# Substitutions in a helical minibinder for a carrier domain

The binder covers a surface formed by a helix of the target and the loops and short helical stretches around it, where hydrophobic side chains lie among serines and a few charged residues. The target is a carrier domain-containing protein from Lentisphaerota, and the binder is an 87-residue minibinder with three helices.

Target sequence: MENPTADQVKAWLLEEISAITGTDAKLIDPSHSLSQNGISSMGFVELLIGISREFKIELLNSELSASDVASIDAFAAKIARTGS

Starting design: SEEEEEEIRELIRAFGERYRKMSPEERKKAKKLFKLIKRLAKSLLQEPDLDPDERIMWRELKEFAEEMLKALDKIDEEDEGEEEEEQ

Predicted complex (target, then binder):
Amino acid sequence: MENPTADQVKAWLLEEISAITGTDAKLIDPSHSLSQNGISSMGFVELLIGISREFKIELLNSELSASDVASIDAFAAKIARTGS
Amino acid sequence: SEEEEEEIRELIRAFGERYRKMSPEERKKAKKLFKLIKRLAKSLLQEPDLDPDERIMWRELKEFAEEMLKALDKIDEEDEGEEEEEQ
């Protein structure tokens, strides 16, 4: 997917996190961090690999900051902004 | 823990096998991903207010990315050595 909106990225992230953690996507709190939603370090690696394949964000190399991953919402916004 | 270490080694081994089959361009992209993970983890670990559980997660990610990059670099060195040897 190219040039996704933040809402499209967020929807994708919630489904992927649900698959990784086994948690119903409706129970995942997008205002919380990945760790707070149950993503382990290895789960995060799986998530990033999936993002790279789905959104072609290989150019997101050195521009990702702590605030960008403070919540699923912030992460989705960053991915969408970078993909444009 | 021993279970986590084993999972990490297995993940690195499995990705290394996939990496061996990648083109040079794909290998470059794969390394960029793990360099991103390493840089992000280093940035987060410098935050003074980081929750203890979050700190453990990001420390593990940093170590994983470092070990992964070492493994991928070794594969690249092996391929370079083969090319030089055959030429």

All structures and effects described here come from computation, not from experiment. Each mutant is compared with the working design, the best one so far. Substitutions are always in the binder, and target residues are identified as such.

## Ile8Arg + Ile12Val + Leu40Ile + Met57Tyr

Ile8 grazes target Met42, and Ile12 has no steady partner. Leu40 rests on target Phe44, Leu64, Ser65 and Val69, and Met57 on target Ser35 and Ser41. What does replacing them do?

Result: The mutant is expected to make little difference and is set aside. Ile40 keeps only target Leu64 and Tyr57 only target Ser35, but new packing elsewhere, including Phe34 on target Val45, may compensate.

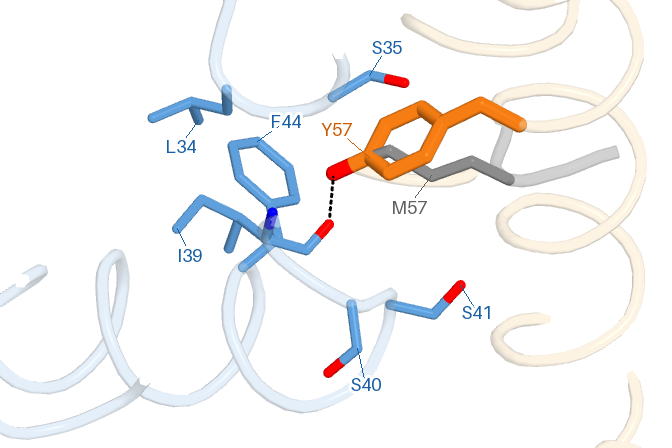
Met57Tyr near target Ser35, Ser41 and Phe44, with the old side chain gray, the new one orange and target residues blue. Each close-up shows one of several predicted models, with close polar atoms joined by dashes; a bond that most other predictions lack is treated as absent in the text.

## Leu40Ile + Leu44Ile + Leu61Pro

Beside Leu40, Leu44 touches target Ala66, while Leu61 in the third helix covers target Ser41 and Phe44. How does the binder fare with these leucines exchanged?

Result: The combination is expected to hurt, and no reliable binding arrangement emerges. Proline may disrupt the third helix, though its effect is not isolated.

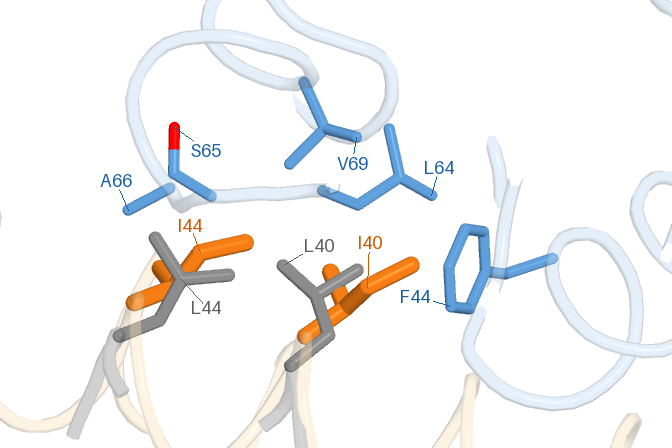
Leu40Ile and Leu44Ile with target Phe44, Leu64, Ala66 and Val69.

## Arg18Lys

Arg18, in the first helix, lies near the similarly charged target Arg53. Does lysine change matters?

Result: No real change is expected, and Arg18 stays. Lysine has no lasting target contact, which suggests that the nearby like charge costs little.

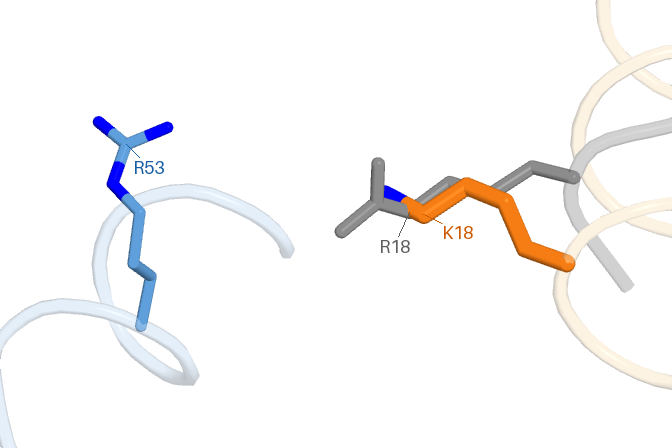
Arg18Lys beside target Arg53.

## Leu33Ile + Arg39Tyr + Met57Gly

In the second helix, Leu33 lies against target Leu48 and Ile49, and Arg39 brushes target Asn61. What if both change, along with Met57 over the target's serines?

Result: These substitutions are expected to hurt. The model cannot place the binder with confidence, perhaps because glycine removes packing and loosens its helix.

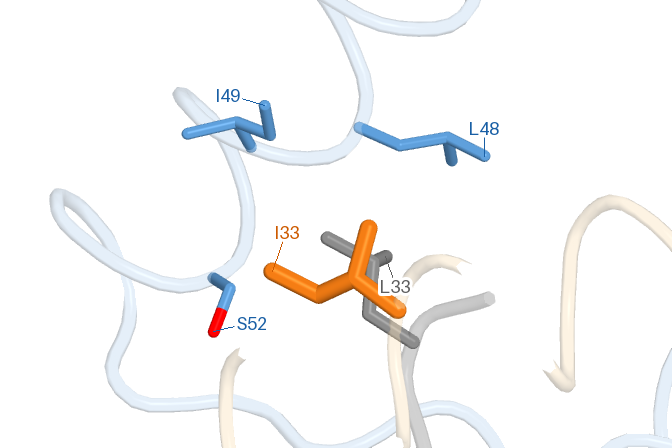
Leu33Ile with target Leu48, Ile49 and Ser52.

## Lys29Glu + Leu36Trp + Arg39Lys + Met57Tyr

Lys29 touches target Glu58, and Leu36 meets target Asn61 and Leu64. Arg39 only skims target Asn61, while Met57 covers target Ser35 and Ser41. What follows from this set?

Result: It is expected to help, and the mutant becomes the working design. Trp36 packs on target Leu48, Leu59, Leu60 and Leu64 and hydrogen-bonds to the backbone of target Leu59 and Ser62. Tyr57 adds packing on target Ser40 and Phe44 and bonds to the backbone of target Ile39 and Ser40.

Glu29 and Lys39 contribute little contact. Aromatic rings that also carry hydrogen-bond donors plausibly suit these loops, but neither can take sole credit, and Tyr57 appeared earlier in a neutral mutant.

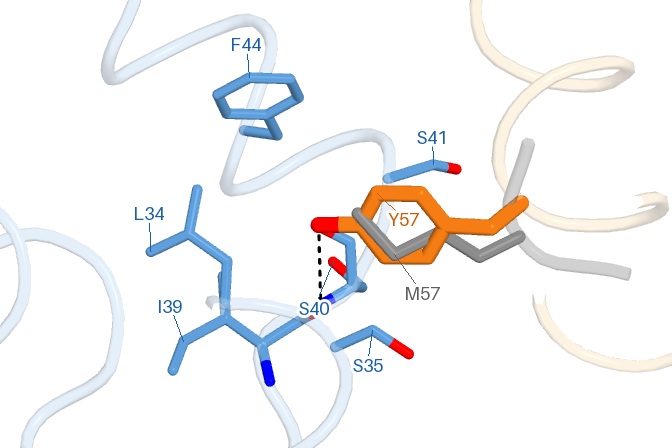
Met57Tyr with target Ser35, Ile39, Ser40, Ser41 and Phe44.

## Trp36Asn

Trp36 now spans the target's leucines and bonds to the adjoining backbone. What happens with a small amide in its place?

Result: Asparagine is expected to help and is carried forward. It gives up the leucine packing and hydrogen-bonds to the backbone of target Leu60, Asn61 and Ser62. Arg18 also bonds to target Ser52, and Glu29 to target Asn61. As this is a lone substitution, a compact polar group appears to suit this stretch better than a large ring.

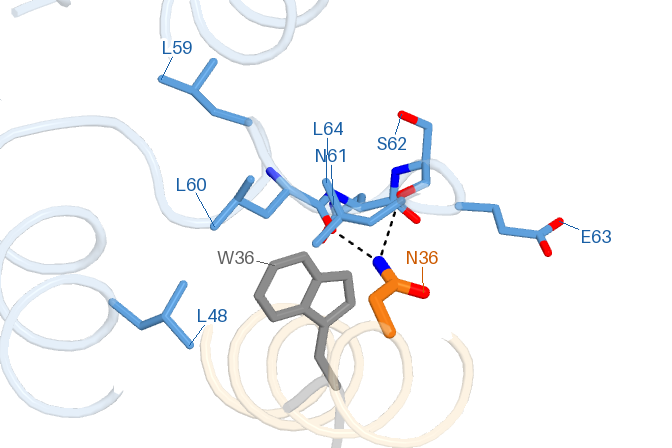
Trp36Asn with target Leu60, Asn61, Ser62 and Leu64.

## Leu11Gly + Glu29Asp + Ile37Arg

Leu11 packs on target Met42, Glu46 and Ile49, Glu29 bonds to target Asn61, and Ile37 sits on target Phe44 and Leu48. What is the effect of exchanging them?

Result: The changes are expected to hurt badly, leaving no dependable model of the complex. Likely causes are the charge that arginine brings to a hydrophobic patch and the side chain lost at position 11.

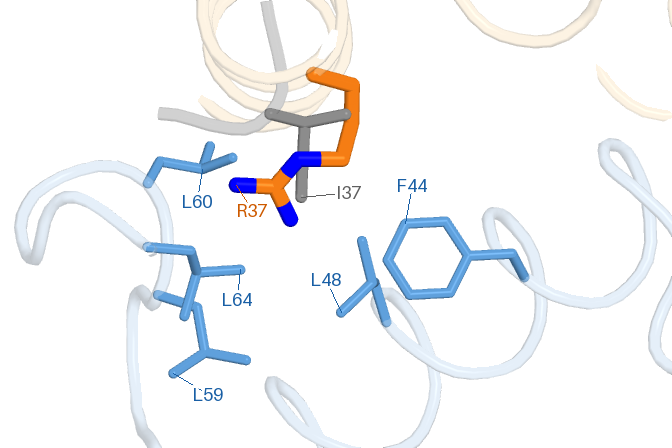
Ile37Arg with target Phe44 and Leu48.

## Asn36Leu + Ile37Leu + Leu40Ile + Glu54Ala

Asn36 bonds to the target's backbone and Glu54 to target Ser35. Ile37 covers target Phe44 and Leu48, and Leu40 target Leu64, Ser65 and Val69. How does an all-nonpolar set compare?

Result: This one is expected to hurt greatly. Leu37 keeps the same partners, but Ile40 reaches only target Leu64, Leu36 merely rests on target Leu60, and Ala54 loses contact. The missing hydrogen bonds probably contribute.

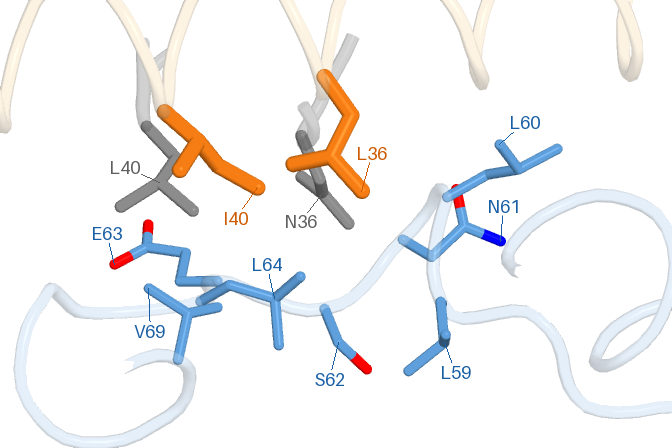
Asn36Leu and Leu40Ile with target Leu60, Asn61, Ser62, Leu64 and Val69.

## Glu26Leu + Glu54Asp + Tyr57Ser + Glu60Leu

Glu26 grazes target Ile57, Glu54 bonds to target Ser35, and Glu60 to target Ser41. Tyr57 lies across target Ser35, Ser40 and Ser41. What do these replacements bring?

Result: Together they are expected to hurt. Ser57 hydrogen-bonds to target Ser41, but the other new residues make only glancing contact, and Ile37 and Trp58 lose target Phe44. Reduced coverage of this region may explain the decline.

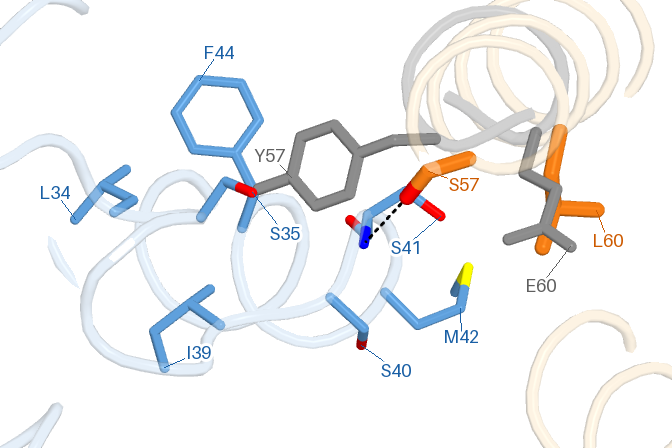
Tyr57Ser and Glu60Leu with target Ser35, Ser40, Ser41 and Phe44.

## Glu29Leu

Glu29 touches target Ile57 and hydrogen-bonds to target Asn61. Does a hydrophobic residue alter the picture?

Result: Leucine is expected neither to help nor to hurt, so Glu29 remains. Leu29 packs on target Ile57 and Glu58, suggesting that the hydrogen bond is replaceable.

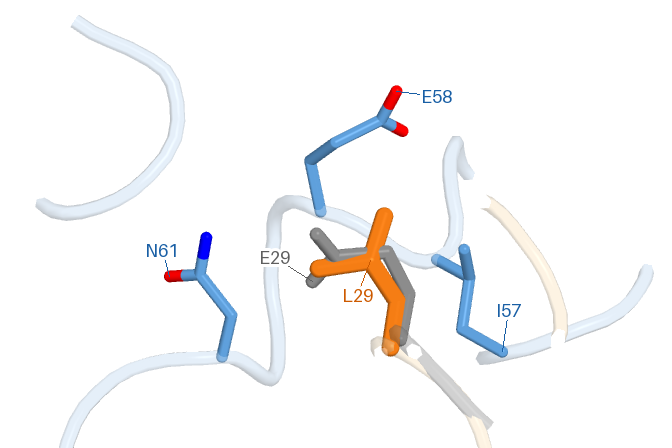
Glu29Leu with target Ile57, Glu58 and Asn61.

## Lys32Arg + Ser43Asn + Leu61Asn

Lys32 leans on target Asn61, Ser43 has no steady partner, and the binder's Leu61 covers target Ser41 and Phe44. Where does this combination lead?

Result: It is expected to help greatly and becomes the working design. The binder's Asn61 packs against target Ser41 and hydrogen-bonds to it, while Arg32 only grazes target Glu58 and Asn43 stays clear.

The binder also shifts: Phe15 reaches target Met42, and Arg18 forms a salt bridge with target Glu46. Pairing an amide with the serine may favor this placement, although the substitutions are not tested separately.

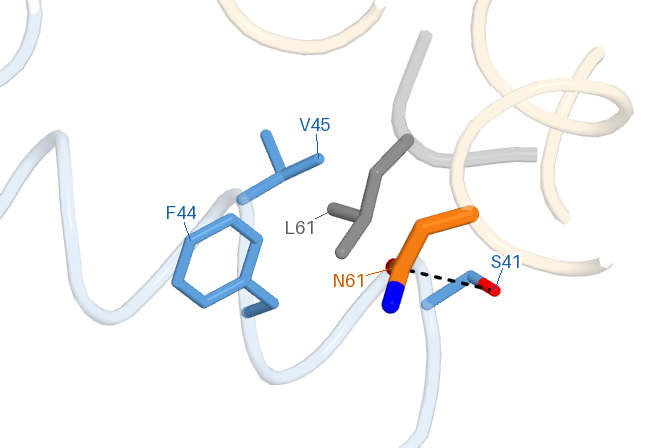
Leu61Asn with target Ser41, Phe44 and Val45.

## Asn36Leu + Ile37Leu + Glu54Ala + Asn61Leu

After the shift, Asn36 rests on target Leu60, and Ile37 on target Phe44 and Leu48. Glu54 bonds to target Ser33, and the binder's Asn61 to target Ser41. What do leucines and an alanine do here?

Result: They are expected to hurt severely. The leucines all find packing, but both hydrogen bonds to the target's serines disappear. Nonpolar contact seems a poor replacement for them.

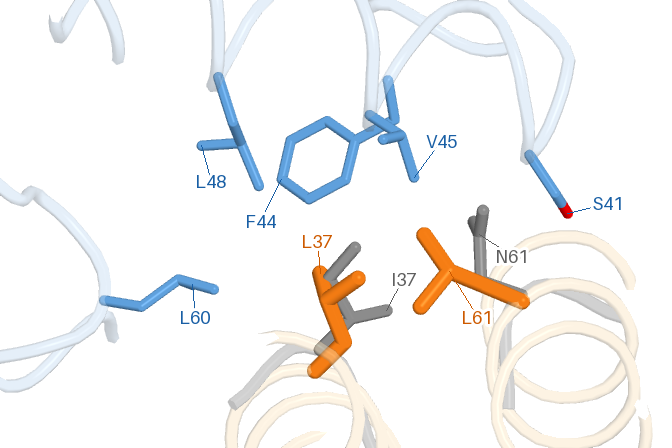
Ile37Leu and Asn61Leu with target Ser41, Phe44, Leu48 and Leu60.

## Asn36Gln + Leu44Asn + Glu54Ser + Asn61Ser

Leu44 covers target Ser65, Ala66 and Val69. What if it turns polar while other polar residues replace Asn36, by target Leu60, and Glu54 and Asn61, the partners of the target's serines?

Result: This set is expected to hurt badly, and the binder's position becomes uncertain. The short serines may fail to reach their partners, while Asn44 probably suits its largely nonpolar site poorly.

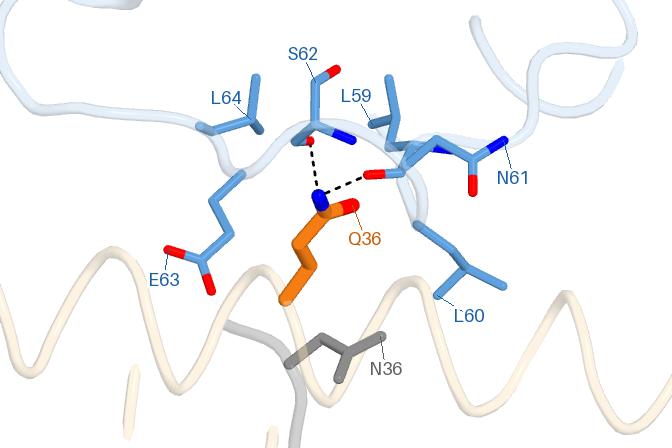
Asn36Gln with target Leu60, Asn61 and Ser62.

## Leu33Arg + Tyr57His + Glu60Lys

Leu33 covers target Leu48 and Ile49, and Glu60 skims target Ser41. Tyr57 packs on target Leu34 and Ser35 and bonds to the backbone of target Ile39. How do these replacements fare?

Result: They are expected to hurt greatly. Arg33 and Lys60 only brush the target, His57 keeps just target Ser35, and Arg18 loses its salt bridge. Arginine probably fits the hydrophobic patch poorly, and histidine lacks tyrosine's reach.

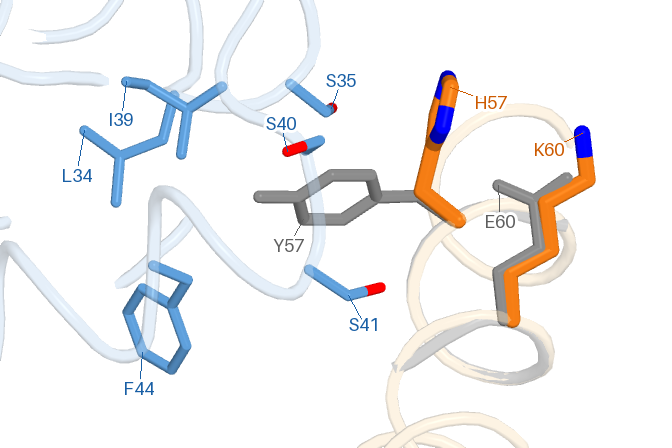
Tyr57His and Glu60Lys with target Leu34, Ser35, Ile39 and Ser41.

## Arg32Lys + Asn36Ile + Leu40Trp + Phe64Ile

Arg32 grazes target Glu58, and Asn36 touches target Leu60. Leu40 fits against target Phe44, Leu60 and Leu64, and Phe64 against target Ser41 and Met42. What comes of reshaping them?

Result: The mutant is expected to hurt considerably. Yet Lys32 forms a salt bridge with target Glu58, and Trp40 packs broadly and bonds to target Ser62. Ile64 hardly touches target Ser41, and Tyr57 and the binder's Asn61 lose packing, so losses along the third helix may outweigh those gains.

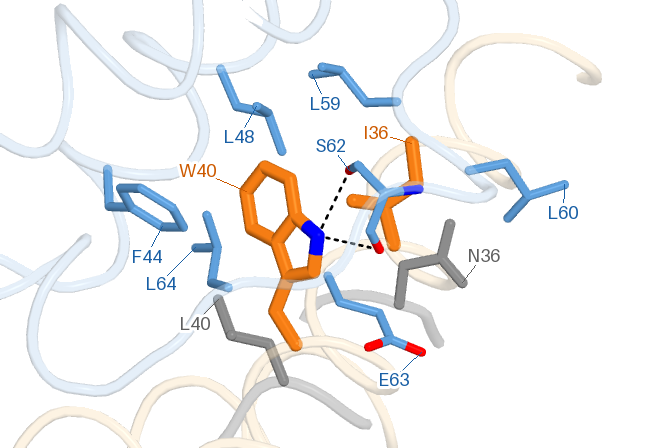
Leu40Trp and Asn36Ile with target Phe44, Leu48, Leu59, Leu60 and Ser62.

## Arg18Lys + Leu33Ala + Leu40Ile + Trp58Tyr

Arg18 pairs with target Glu46, Leu33 and Leu40 occupy the hydrophobic patch, and Trp58 covers target Phe44 and Val69. What do smaller or differently branched residues do?

Result: These are expected to hurt badly. Tyr58 keeps its partners, but Ala33 loses target Leu48, Ile40 makes only faint contact, and Lys18 forms no salt bridge. Thinner packing is a likely cause, and arginine may matter more since the shift.

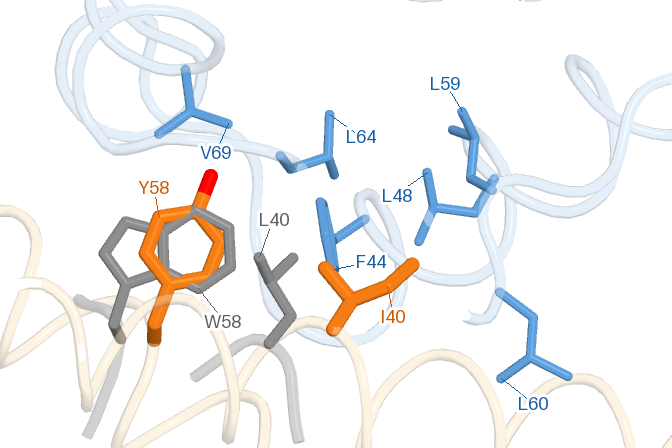
Leu40Ile and Trp58Tyr with target Phe44, Leu60, Leu64 and Val69.

## Leu11Phe + Arg18Glu + Asn36His

Leu11 rests on target Met42, Arg18 pairs with target Glu46, and Asn36 meets target Leu60. What happens with two rings and a reversed charge?

Result: The combination is expected to hurt greatly. Phe11 keeps target Met42 and His36 bonds to the backbone of target Leu60, but Phe15 and Leu40 lose packing. Glu18 gives up the salt bridge and may be repelled by target Glu46.

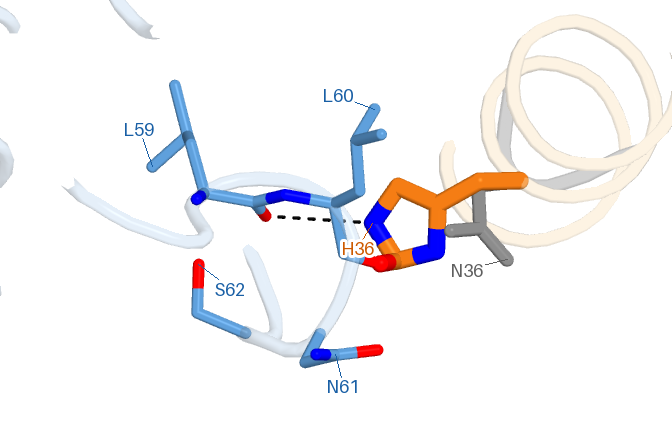
Asn36His with target Leu59, Leu60 and Asn61.

## Asn36Met + Leu40Met + Tyr57His

Asn36 and Leu40 both touch target Leu60, and Tyr57 bonds to the backbone of target Ile39. How do methionines and a histidine compare?

Result: They are expected to hurt severely. Both methionines keep the old partners, while His57 loses target Leu34 and the backbone bond. That loss may contribute, but the contacts do not fully explain so large a decline.

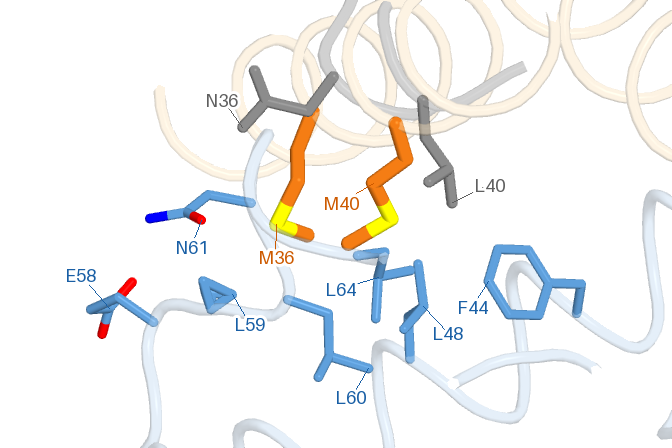
Leu40Met and Asn36Met with target Phe44, Leu60 and Leu64.

## The final design

The best design is the one reached with Lys32Arg + Ser43Asn + Leu61Asn. Relative to the start, it carries Lys29Glu + Lys32Arg + Leu36Asn + Arg39Lys + Ser43Asn + Met57Tyr + Leu61Asn. Together these are expected to help greatly, and the interface is modelled with confidence.

Final sequence: SEEEEEEIRELIRAFGERYRKMSPEERKEAKRLFKNIKKLAKNLLQEPDLDPDERIYWRENKEFAEEMLKALDKIDEEDEGEEEEEQ

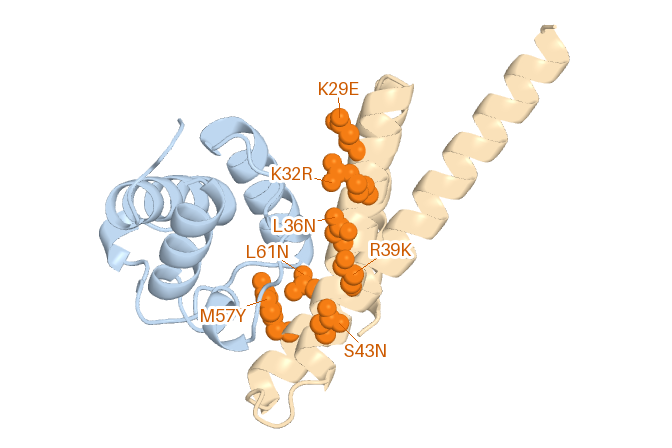
The final complex, with the target pale blue, the binder pale orange and side chains that differ from the start as orange spheres.

## What this target wants from a binder

The predictions favor a hydrophobic center. Binder Leu33, Phe34, Ile37, Leu40, Leu44 and Trp58 cover target Phe44, Val45, Leu48, Ile49, Leu60, Leu64 and Val69, while binder Leu11, Phe15 and Phe64 surround target Met42.

Around that center, they favor polar groups of suitable reach: binder Asn61 at target Ser41, Glu54 at target Ser33, Tyr57 at the backbone of target Ile39, and Arg18 opposite target Glu46. A small amide is favored at binder position 36, although it only packs against target Leu60 in the final model. Binder position 29 accepts glutamate or leucine in the earlier placement.

The predictions argue against charges in the hydrophobic patch, glycine or proline in the contacting helices, and nonpolar replacements for the serines' partners. Most of these warnings rest on combined substitutions, so they are less certain for any single position.